Interviewer: The target is a bacterial thioesterase, and the site combines a strand edge, whose backbone offers hydrogen bonds, with helices bearing both greasy and polar side chains. How does a small protein satisfy both?

Target sequence: MKAFYHHEFVVPLEAIDRNGHVNNVAYVQWMQDVAVAHATSVGCTAETQALGATWVARSHQITYLRPAFGGDRLRLTTWITTLRKARSTRQYKFLRLSDDTVLATGATDWVFVDAVSHRPRTIPASVSGCFELVPAAENL

Starting minibinder, 83 residues: VVTAEVDDSEVTLPDDEAYTLTFRFNFDDDDDDDDTRTLTVTATLTSATGQTKTITATVTTDPENLLEDFVRLQRFILRLFAR

Here is the predicted structure of the unmutated complex.
Amino acid sequence: MKAFYHHEFVVPLEAIDRNGHVNNVAYVQWMQDVAVAHATSVGCTAETQALGATWVARSHQITYLRPAFGGDRLRLTTWITTLRKARSTRQYKFLRLSDDTVLATGATDWVFVDAVSHRPRTIPASVSGCFELVPAAENL
Amino acid sequence: VVTAEVDDSEVTLPDDEAYTLTFRFNFDDDDDDDDTRTLTVTATLTSATGQTKTITATVTTDPENLLEDFVRLQRFILRLFAR
């Protein structure tokens, strides 16, 4: 089971604002999309749904280091650093492949909740067992 | 209905320097048991020099629309930071 999930894509023209670089909204959307893709790829999404639960974001943090432009090929890497009680912390790194520049980094705090009440629930072993964690000291 | 509070700092999204955006979400799970709930998002921009600007926005939602309102509120807040 891989601890890192990679998604490579070319920055689409739809993501570009009037200044000629990627709109900040696009980064947040990509973080959410890759988190879902990772969770789905390891079976977390299906198990969570079977339990009558869902995940909601409690916070997103993103640090923008360098601009990205249309046509840039990026690797978005995501991994989980903590997963205990009802909470999980996910990290992200946006790398431009042409020159290995780190464009942005991010983190999301997720809460495992009942799908109807949205009250926090303890993450069961069937869900936590889907992931291999990366301690914060070993981040990319 | 979406409402917003913006502090009076003069920090805007920079073009050519690093900055951090932090979004914190608070969903009212109060046991008042009315049919509506409040989703609050606080966005904090932190510049490279440590100066901050904060935007807080809320929306009244119900369980049926909660996910859509998360997305809508994020986009609303990000537009308040955009140039």

Designer: All structures and binding outcomes here are computed, not measured. The binder's second strand pairs backbone to backbone with target R58, H60, I62 and Y64, while its helix lies against target N24, V25, V28 and Q29. Each mutant carries swaps in the binder and is compared with the running best.

Interviewer: What does L21M+F23E do?

Designer: It ranks worse, and the complex cannot be placed reliably. Both positions lie on the pairing strand, where L21 rests against target Y64 and F23 against target H60. Replacing a ring with a charge may be costly, but the swaps are not tested separately.

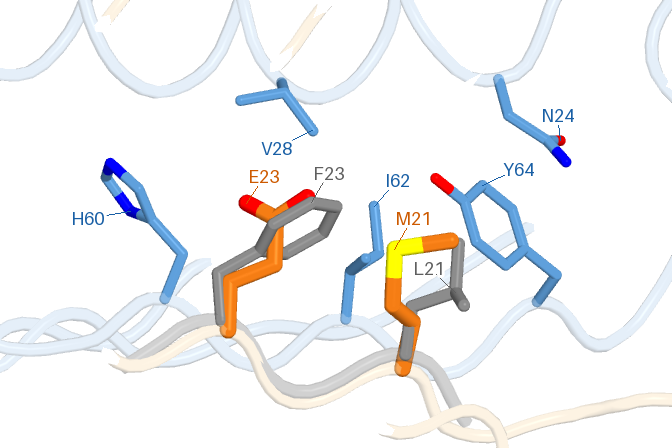
L21M+F23E, laid onto the earlier pose near target H60, I62 and Y64, with old side chains gray, new ones orange and target residues blue. These views use one predicted model apiece and draw its polar contacts as dashes; some don't hold up in repeat predictions, and the text doesn't count them.

Interviewer: And Y19M+D29E?

Designer: This mutant is a poorer predicted binder. Methionine keeps the strand pairing and packing with target Y64, but loses tyrosine's hydrogen bond to target N24. Binder A18 and L21 also lose packing, and loop position 29 gives up a faint touch on target R119.

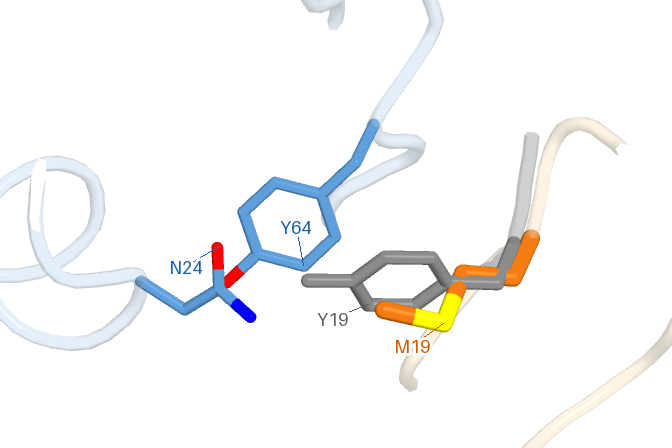
Y19M beside target N24 and Y64.

Interviewer: What about L13M+Y19W+R83A?

Designer: It ranks worse, with no trustworthy binding geometry. Loop residues L13 and R83 only graze the target to begin with. Tryptophan's bulk may not suit the space by target N24 and Y64, though that is an inference.

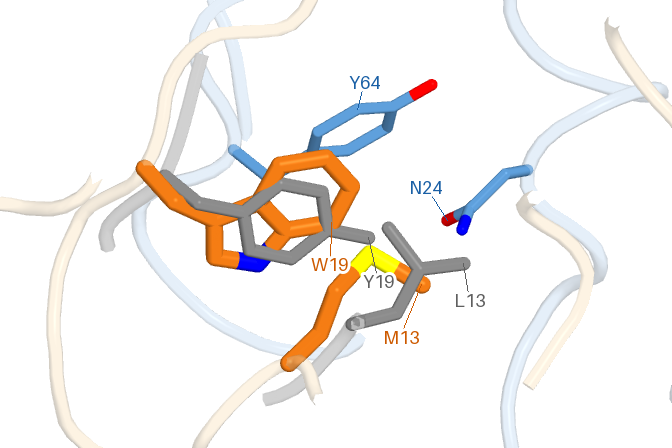
Y19W and L13M near target N24 and Y64.

Interviewer: How does E17L+T20Y fare?

Designer: It ranks far worse, and its placement is uncertain. Loop residue E17 only brushes target Y64, whereas T20, on the strand, lies against target Q61 and hydrogen-bonds to target T63. Tyrosine holds its hydroxyl much farther out, so it probably cannot stand in.

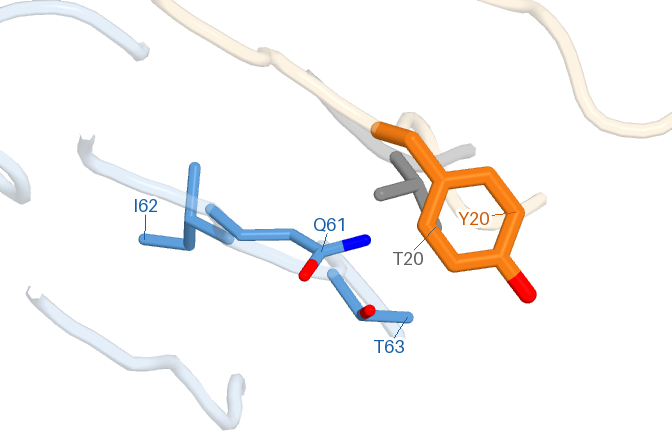
T20Y with target Q61, I62 and T63.

Interviewer: And L21F+L78A?

Designer: That is a poorer predicted binder, again without a dependable model of the complex. Helix residue L78 covers target N24, V25 and V28, which alanine is probably too short to do. Phenylalanine might also crowd target Y64.

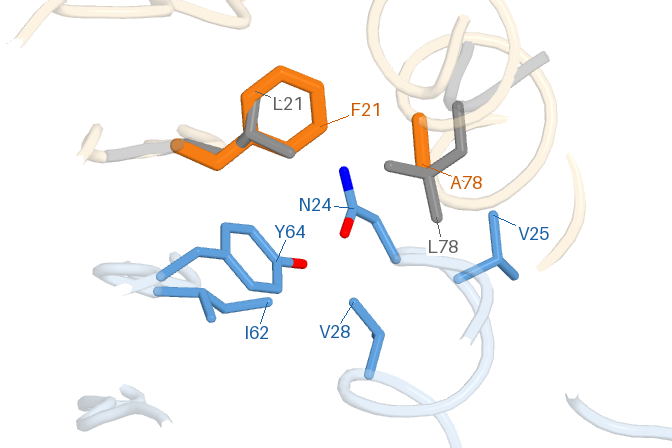
L21F+L78A with target N24, V25, V28, I62 and Y64.

Interviewer: What happens with R75M?

Designer: It ranks about the same, so the start remains the running best. On the helix, arginine leans on target V25 and hydrogen-bonds to target Q29, while methionine only skims V25. Other contacts come and go, but that hydrogen bond appears dispensable.

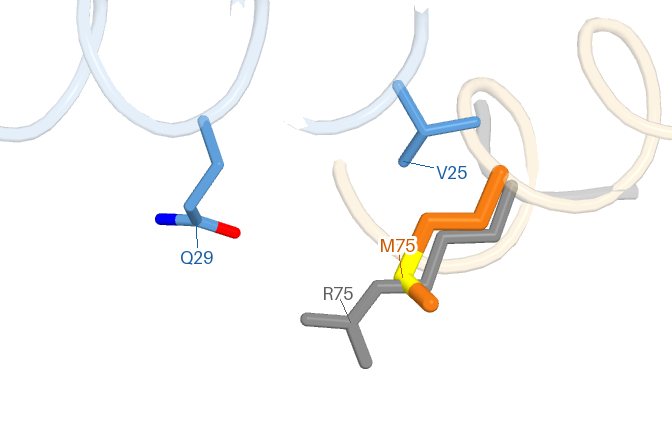
R75M near target V25 and Q29.

Interviewer: And N26D+Q74M?

Designer: This one ranks better and becomes the running best. Helix residue Q74 hardly reaches target V28, Q32 and H60, whereas methionine settles against V28 and H60. A flexible nonpolar chain plausibly suits that surface, even as binder L66 loses its packing with target H118. Strand position 26 has no lasting contact before or after, but its swap cannot be discounted.

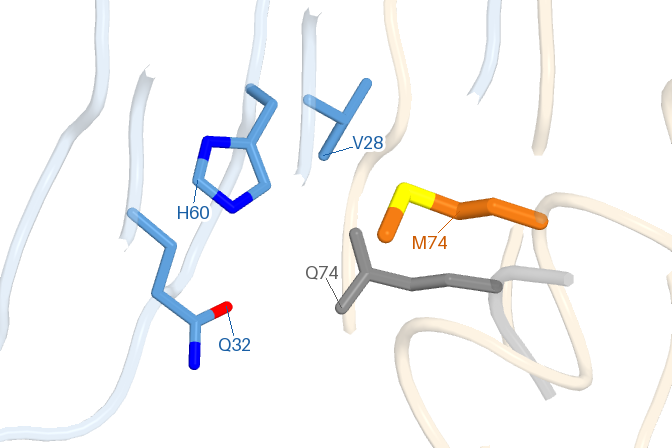
Q74M with target V28, Q32 and H60.

Interviewer: What does Y19I+L21E+F27M give?

Designer: A far poorer predicted binder, with no reliable placement. F27 has no stable contact in the running best, but Y19 and L21 both press on target Y64. Removing a ring and putting a charge beside it probably spoils that nonpolar cluster.

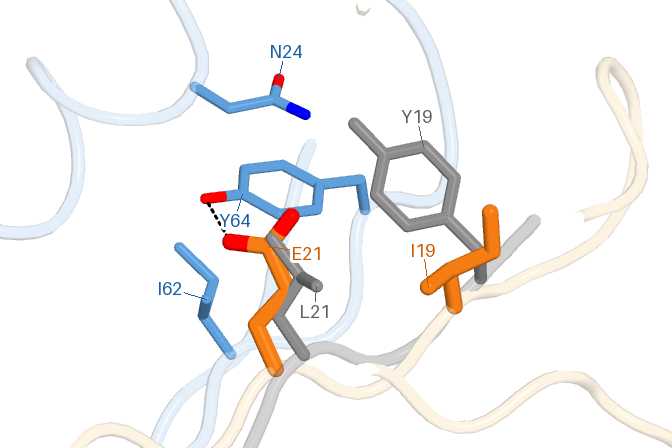
L21E and Y19I near target N24, I62 and Y64.

Interviewer: How about Y19N+L21V?

Designer: It ranks worse. Valine keeps leucine's pairing with target I62 and packing with target Y64. Asparagine keeps only the backbone pairing, losing both the packing against Y64 and the hydrogen bond to target N24, and binder A18 slips off target L65. Position 19 seems the likelier cause.

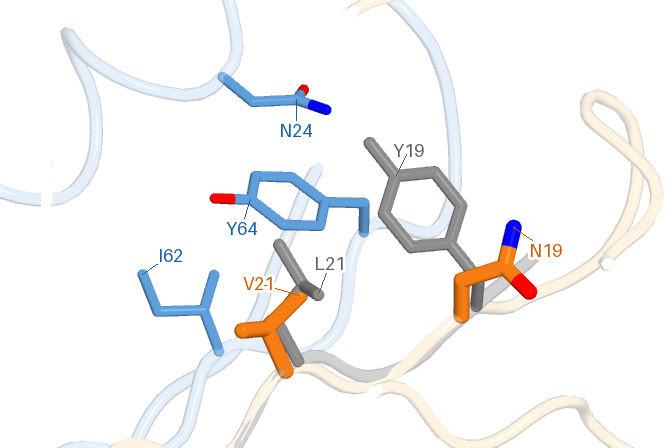
L21V and Y19N with target N24, I62 and Y64.

Interviewer: And Y19W+T22A+R37F?

Designer: The mutant ranks worse. Tryptophan lies against target N24 and Y64 but lacks tyrosine's hydrogen bond, while binder L21 and R75 lose packing. A22 gains contact with target Q61, and loop position 37 loses its light touch around target H118. A larger ring may simply fit less well, though it is not tested alone.

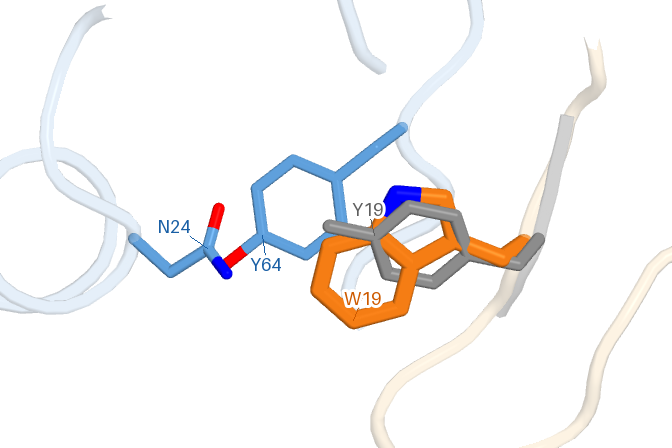
Y19W beside target N24 and Y64.

Interviewer: What of T20I+R24K+L66S?

Designer: It is a poorer predicted binder. Isoleucine still meets target Q61 but has no hydroxyl for target T63, which may explain the drop. On the same strand, K24 rests on target S59, without arginine's close approach to the like-charged target R58. Helix position 66 loses only marginal contacts.

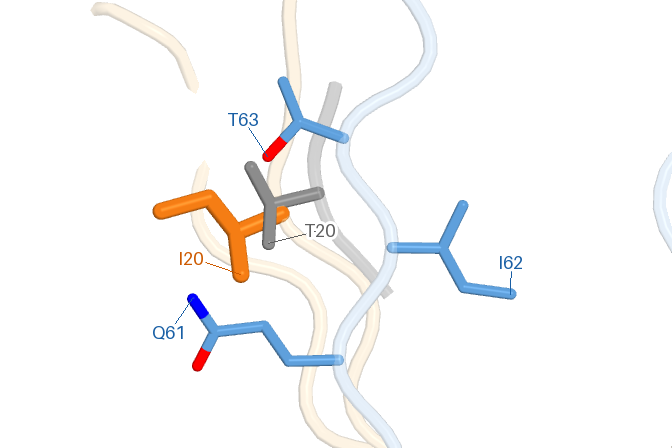
T20I with target Q61, I62 and T63.

Interviewer: And L21I+L67Q+V71M?

Designer: It ranks better, and all three swaps carry forward. Isoleucine keeps leucine's contacts with target I62 and Y64, and its branched shape generally suits strands. On the helix, V71 only grazes target Q29, but the longer M71 packs against target V28 and Q32, while Q67 makes no lasting contact. Binder R24 also moves away from target R58, though F25 loses some packing. The credit cannot be divided.

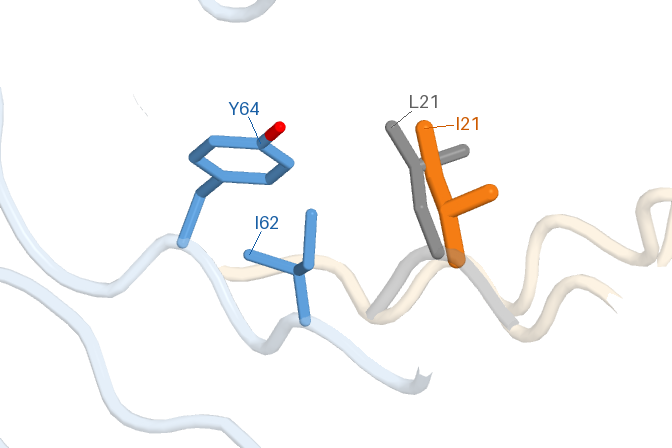
L21I beside target I62 and Y64.

Interviewer: What does Y19G do?

Designer: It ranks worse. The backbone pairing with target Y64 survives, but the ring that lies against Y64 is gone. Since this swap stands alone, it shows that the side chain matters to the prediction, probably through packing and perhaps also because glycine loosens a strand.

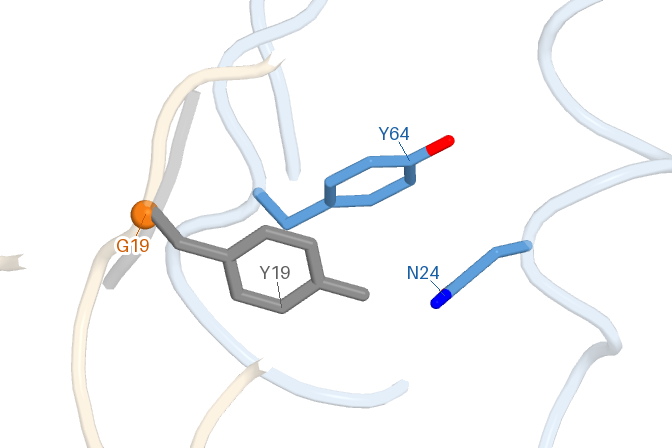
Y19G near target N24 and Y64.

Interviewer: And F23Y?

Designer: It is a better predicted binder, and the new running best. The backbone stays paired with target H60, while the ring shifts its packing from H60 to target I62. Binder F25 regains target S59 and H60, although M71 and M74 each lose some contact and R24 returns near target R58. The hydroxyl shows no hydrogen bond to the target, so the gain may come from how the ring sits.

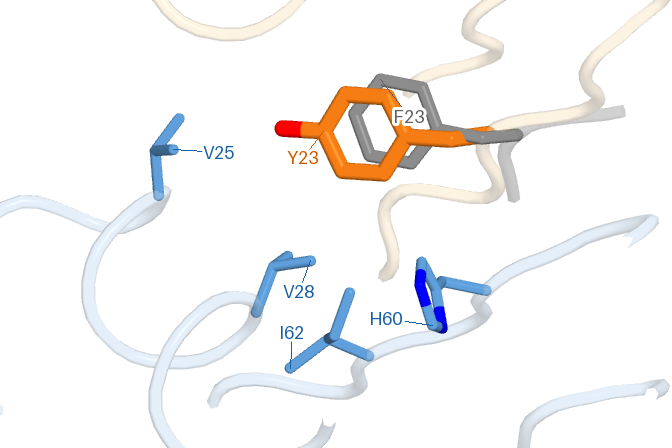
F23Y with target V25, V28, H60 and I62.

Interviewer: How does A18P+F25Y+E64A do?

Designer: It ranks better and takes over as the running best. Proline keeps alanine's packing with target L65 and may stiffen the loop. Y25 stays paired with target R58 and adds a hydrogen bond involving the backbone there, though its packing narrows from A57 through H60 to R58 alone. On the helix, A64 now brushes target H118, binder P63 hydrogen-bonds to H118 through its backbone, and Q67 meets target V56. Any of the swaps could be responsible.

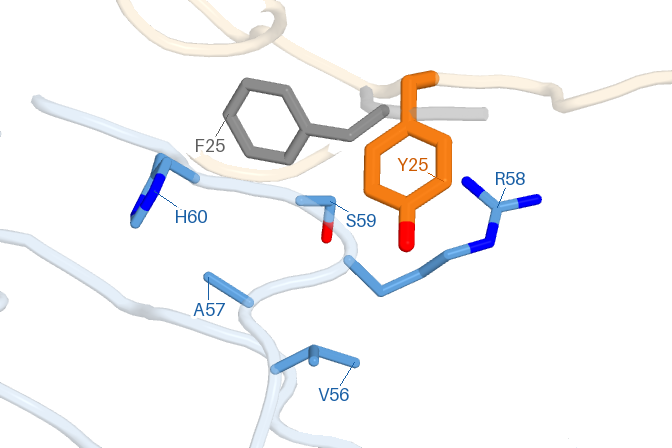
F25Y with target V56, A57, R58, S59 and H60.

Interviewer: And T38D?

Designer: Its rank is essentially unchanged, so it is not kept. This third-strand position has no steady hold on the target with either side chain. Binder D31 gains a salt bridge to target R119 and Y25 shifts toward target A57, with no net benefit.

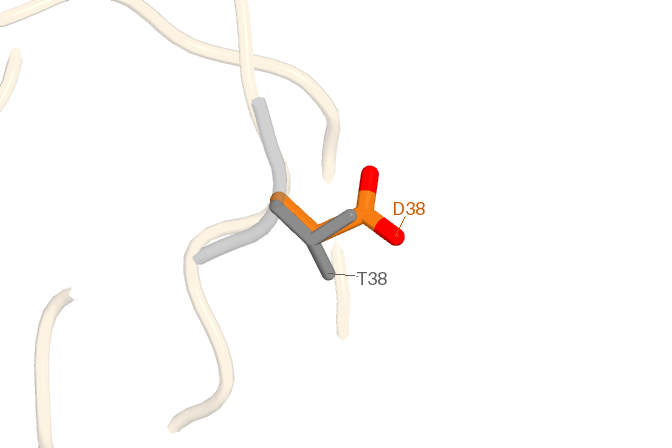
T38D, with no target residue close enough to be drawn.

Interviewer: What about R24S?

Designer: It ranks about level, and R24 stays. Serine keeps the contact with target S59 and removes the positive charge near target R58. Binder Y25, however, trades its backbone pairing with R58 for a hydrogen bond to the backbone of target A57. Either the effects cancel or the repulsion costs little.

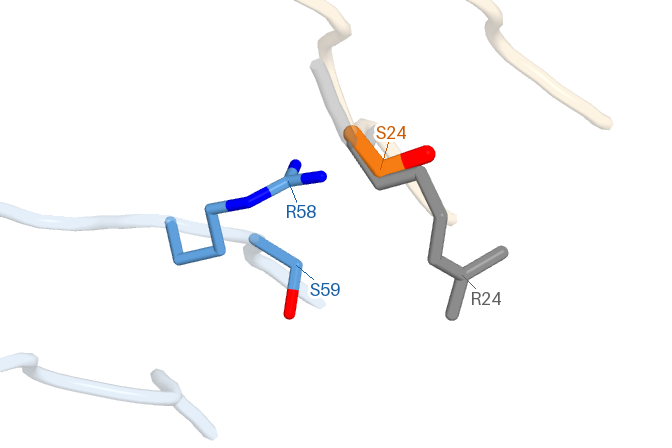
R24S beside target R58 and S59.

Interviewer: And T22F+Y25H?

Designer: It ranks worse and is dropped. F22 lies against target S59 and Q61, where threonine makes only faint contact. H25 keeps the pairing and packing with target R58, with its other hydrogen bond now going to the backbone of target A57. The contacts do not explain the decline.

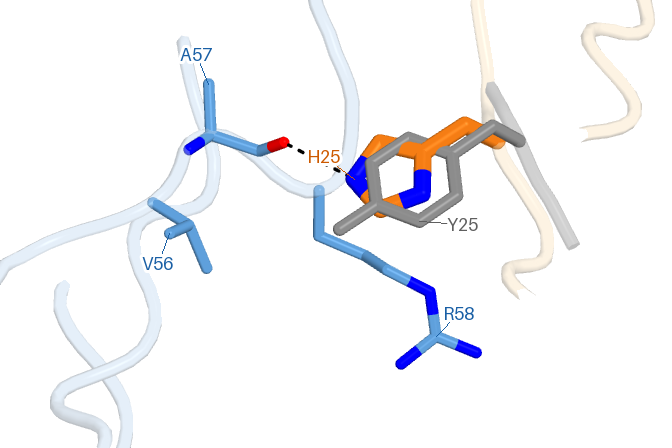
Y25H with target V56, A57 and R58.

Interviewer: Which design is best overall?

Designer: The one carrying A18P+L21I+F23Y+F25Y+N26D+E64A+L67Q+V71M+Q74M. It ranks far better than the start, and its interface is predicted with confidence. In that model, binder D26 forms a salt bridge with target R58, and F70 lies across target R58, S59 and H60.

Final sequence: VVTAEVDDSEVTLPDDEPYTITYRYDFDDDDDDDDTRTLTVTATLTSATGQTKTITATVTTDPANLQEDFMRLMRFILRLFAR

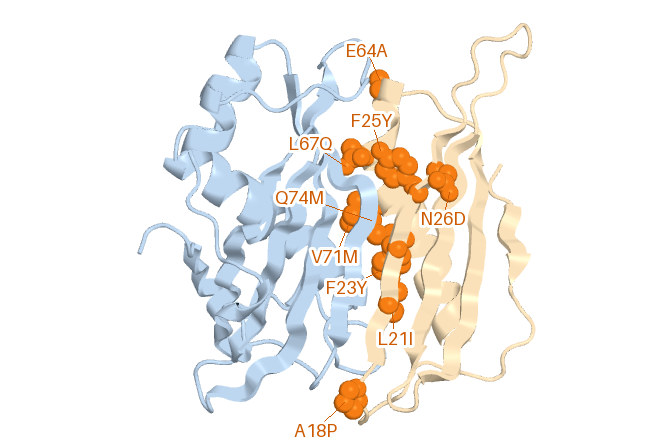
The final complex, with the target pale blue, the binder pale orange and side chains that differ from the start as orange spheres.

Interviewer: So what does this target want from a binder?

Designer: The predictions favor a strand paired along target R58 to Y64, with closely fitting side chains. That means tyrosine at binder position 19 against target Y64, a small hydroxyl-bearing threonine at 20 for target T63, isoleucine or leucine at 21, and tyrosine at 23 against target I62. They also favor nonpolar helix residues long enough to cover target V25 and V28, namely M71, M74 and L78. These, like Y25 and D26 by target R58, are supported only in combination with other swaps.

Binder positions 24, 38 and 75 tolerate the swaps tried. The predictions argue against stripping the ring from 19 and, less firmly, against charges at 21 or 23, bulky rings at 20 to 22, and shortening 78.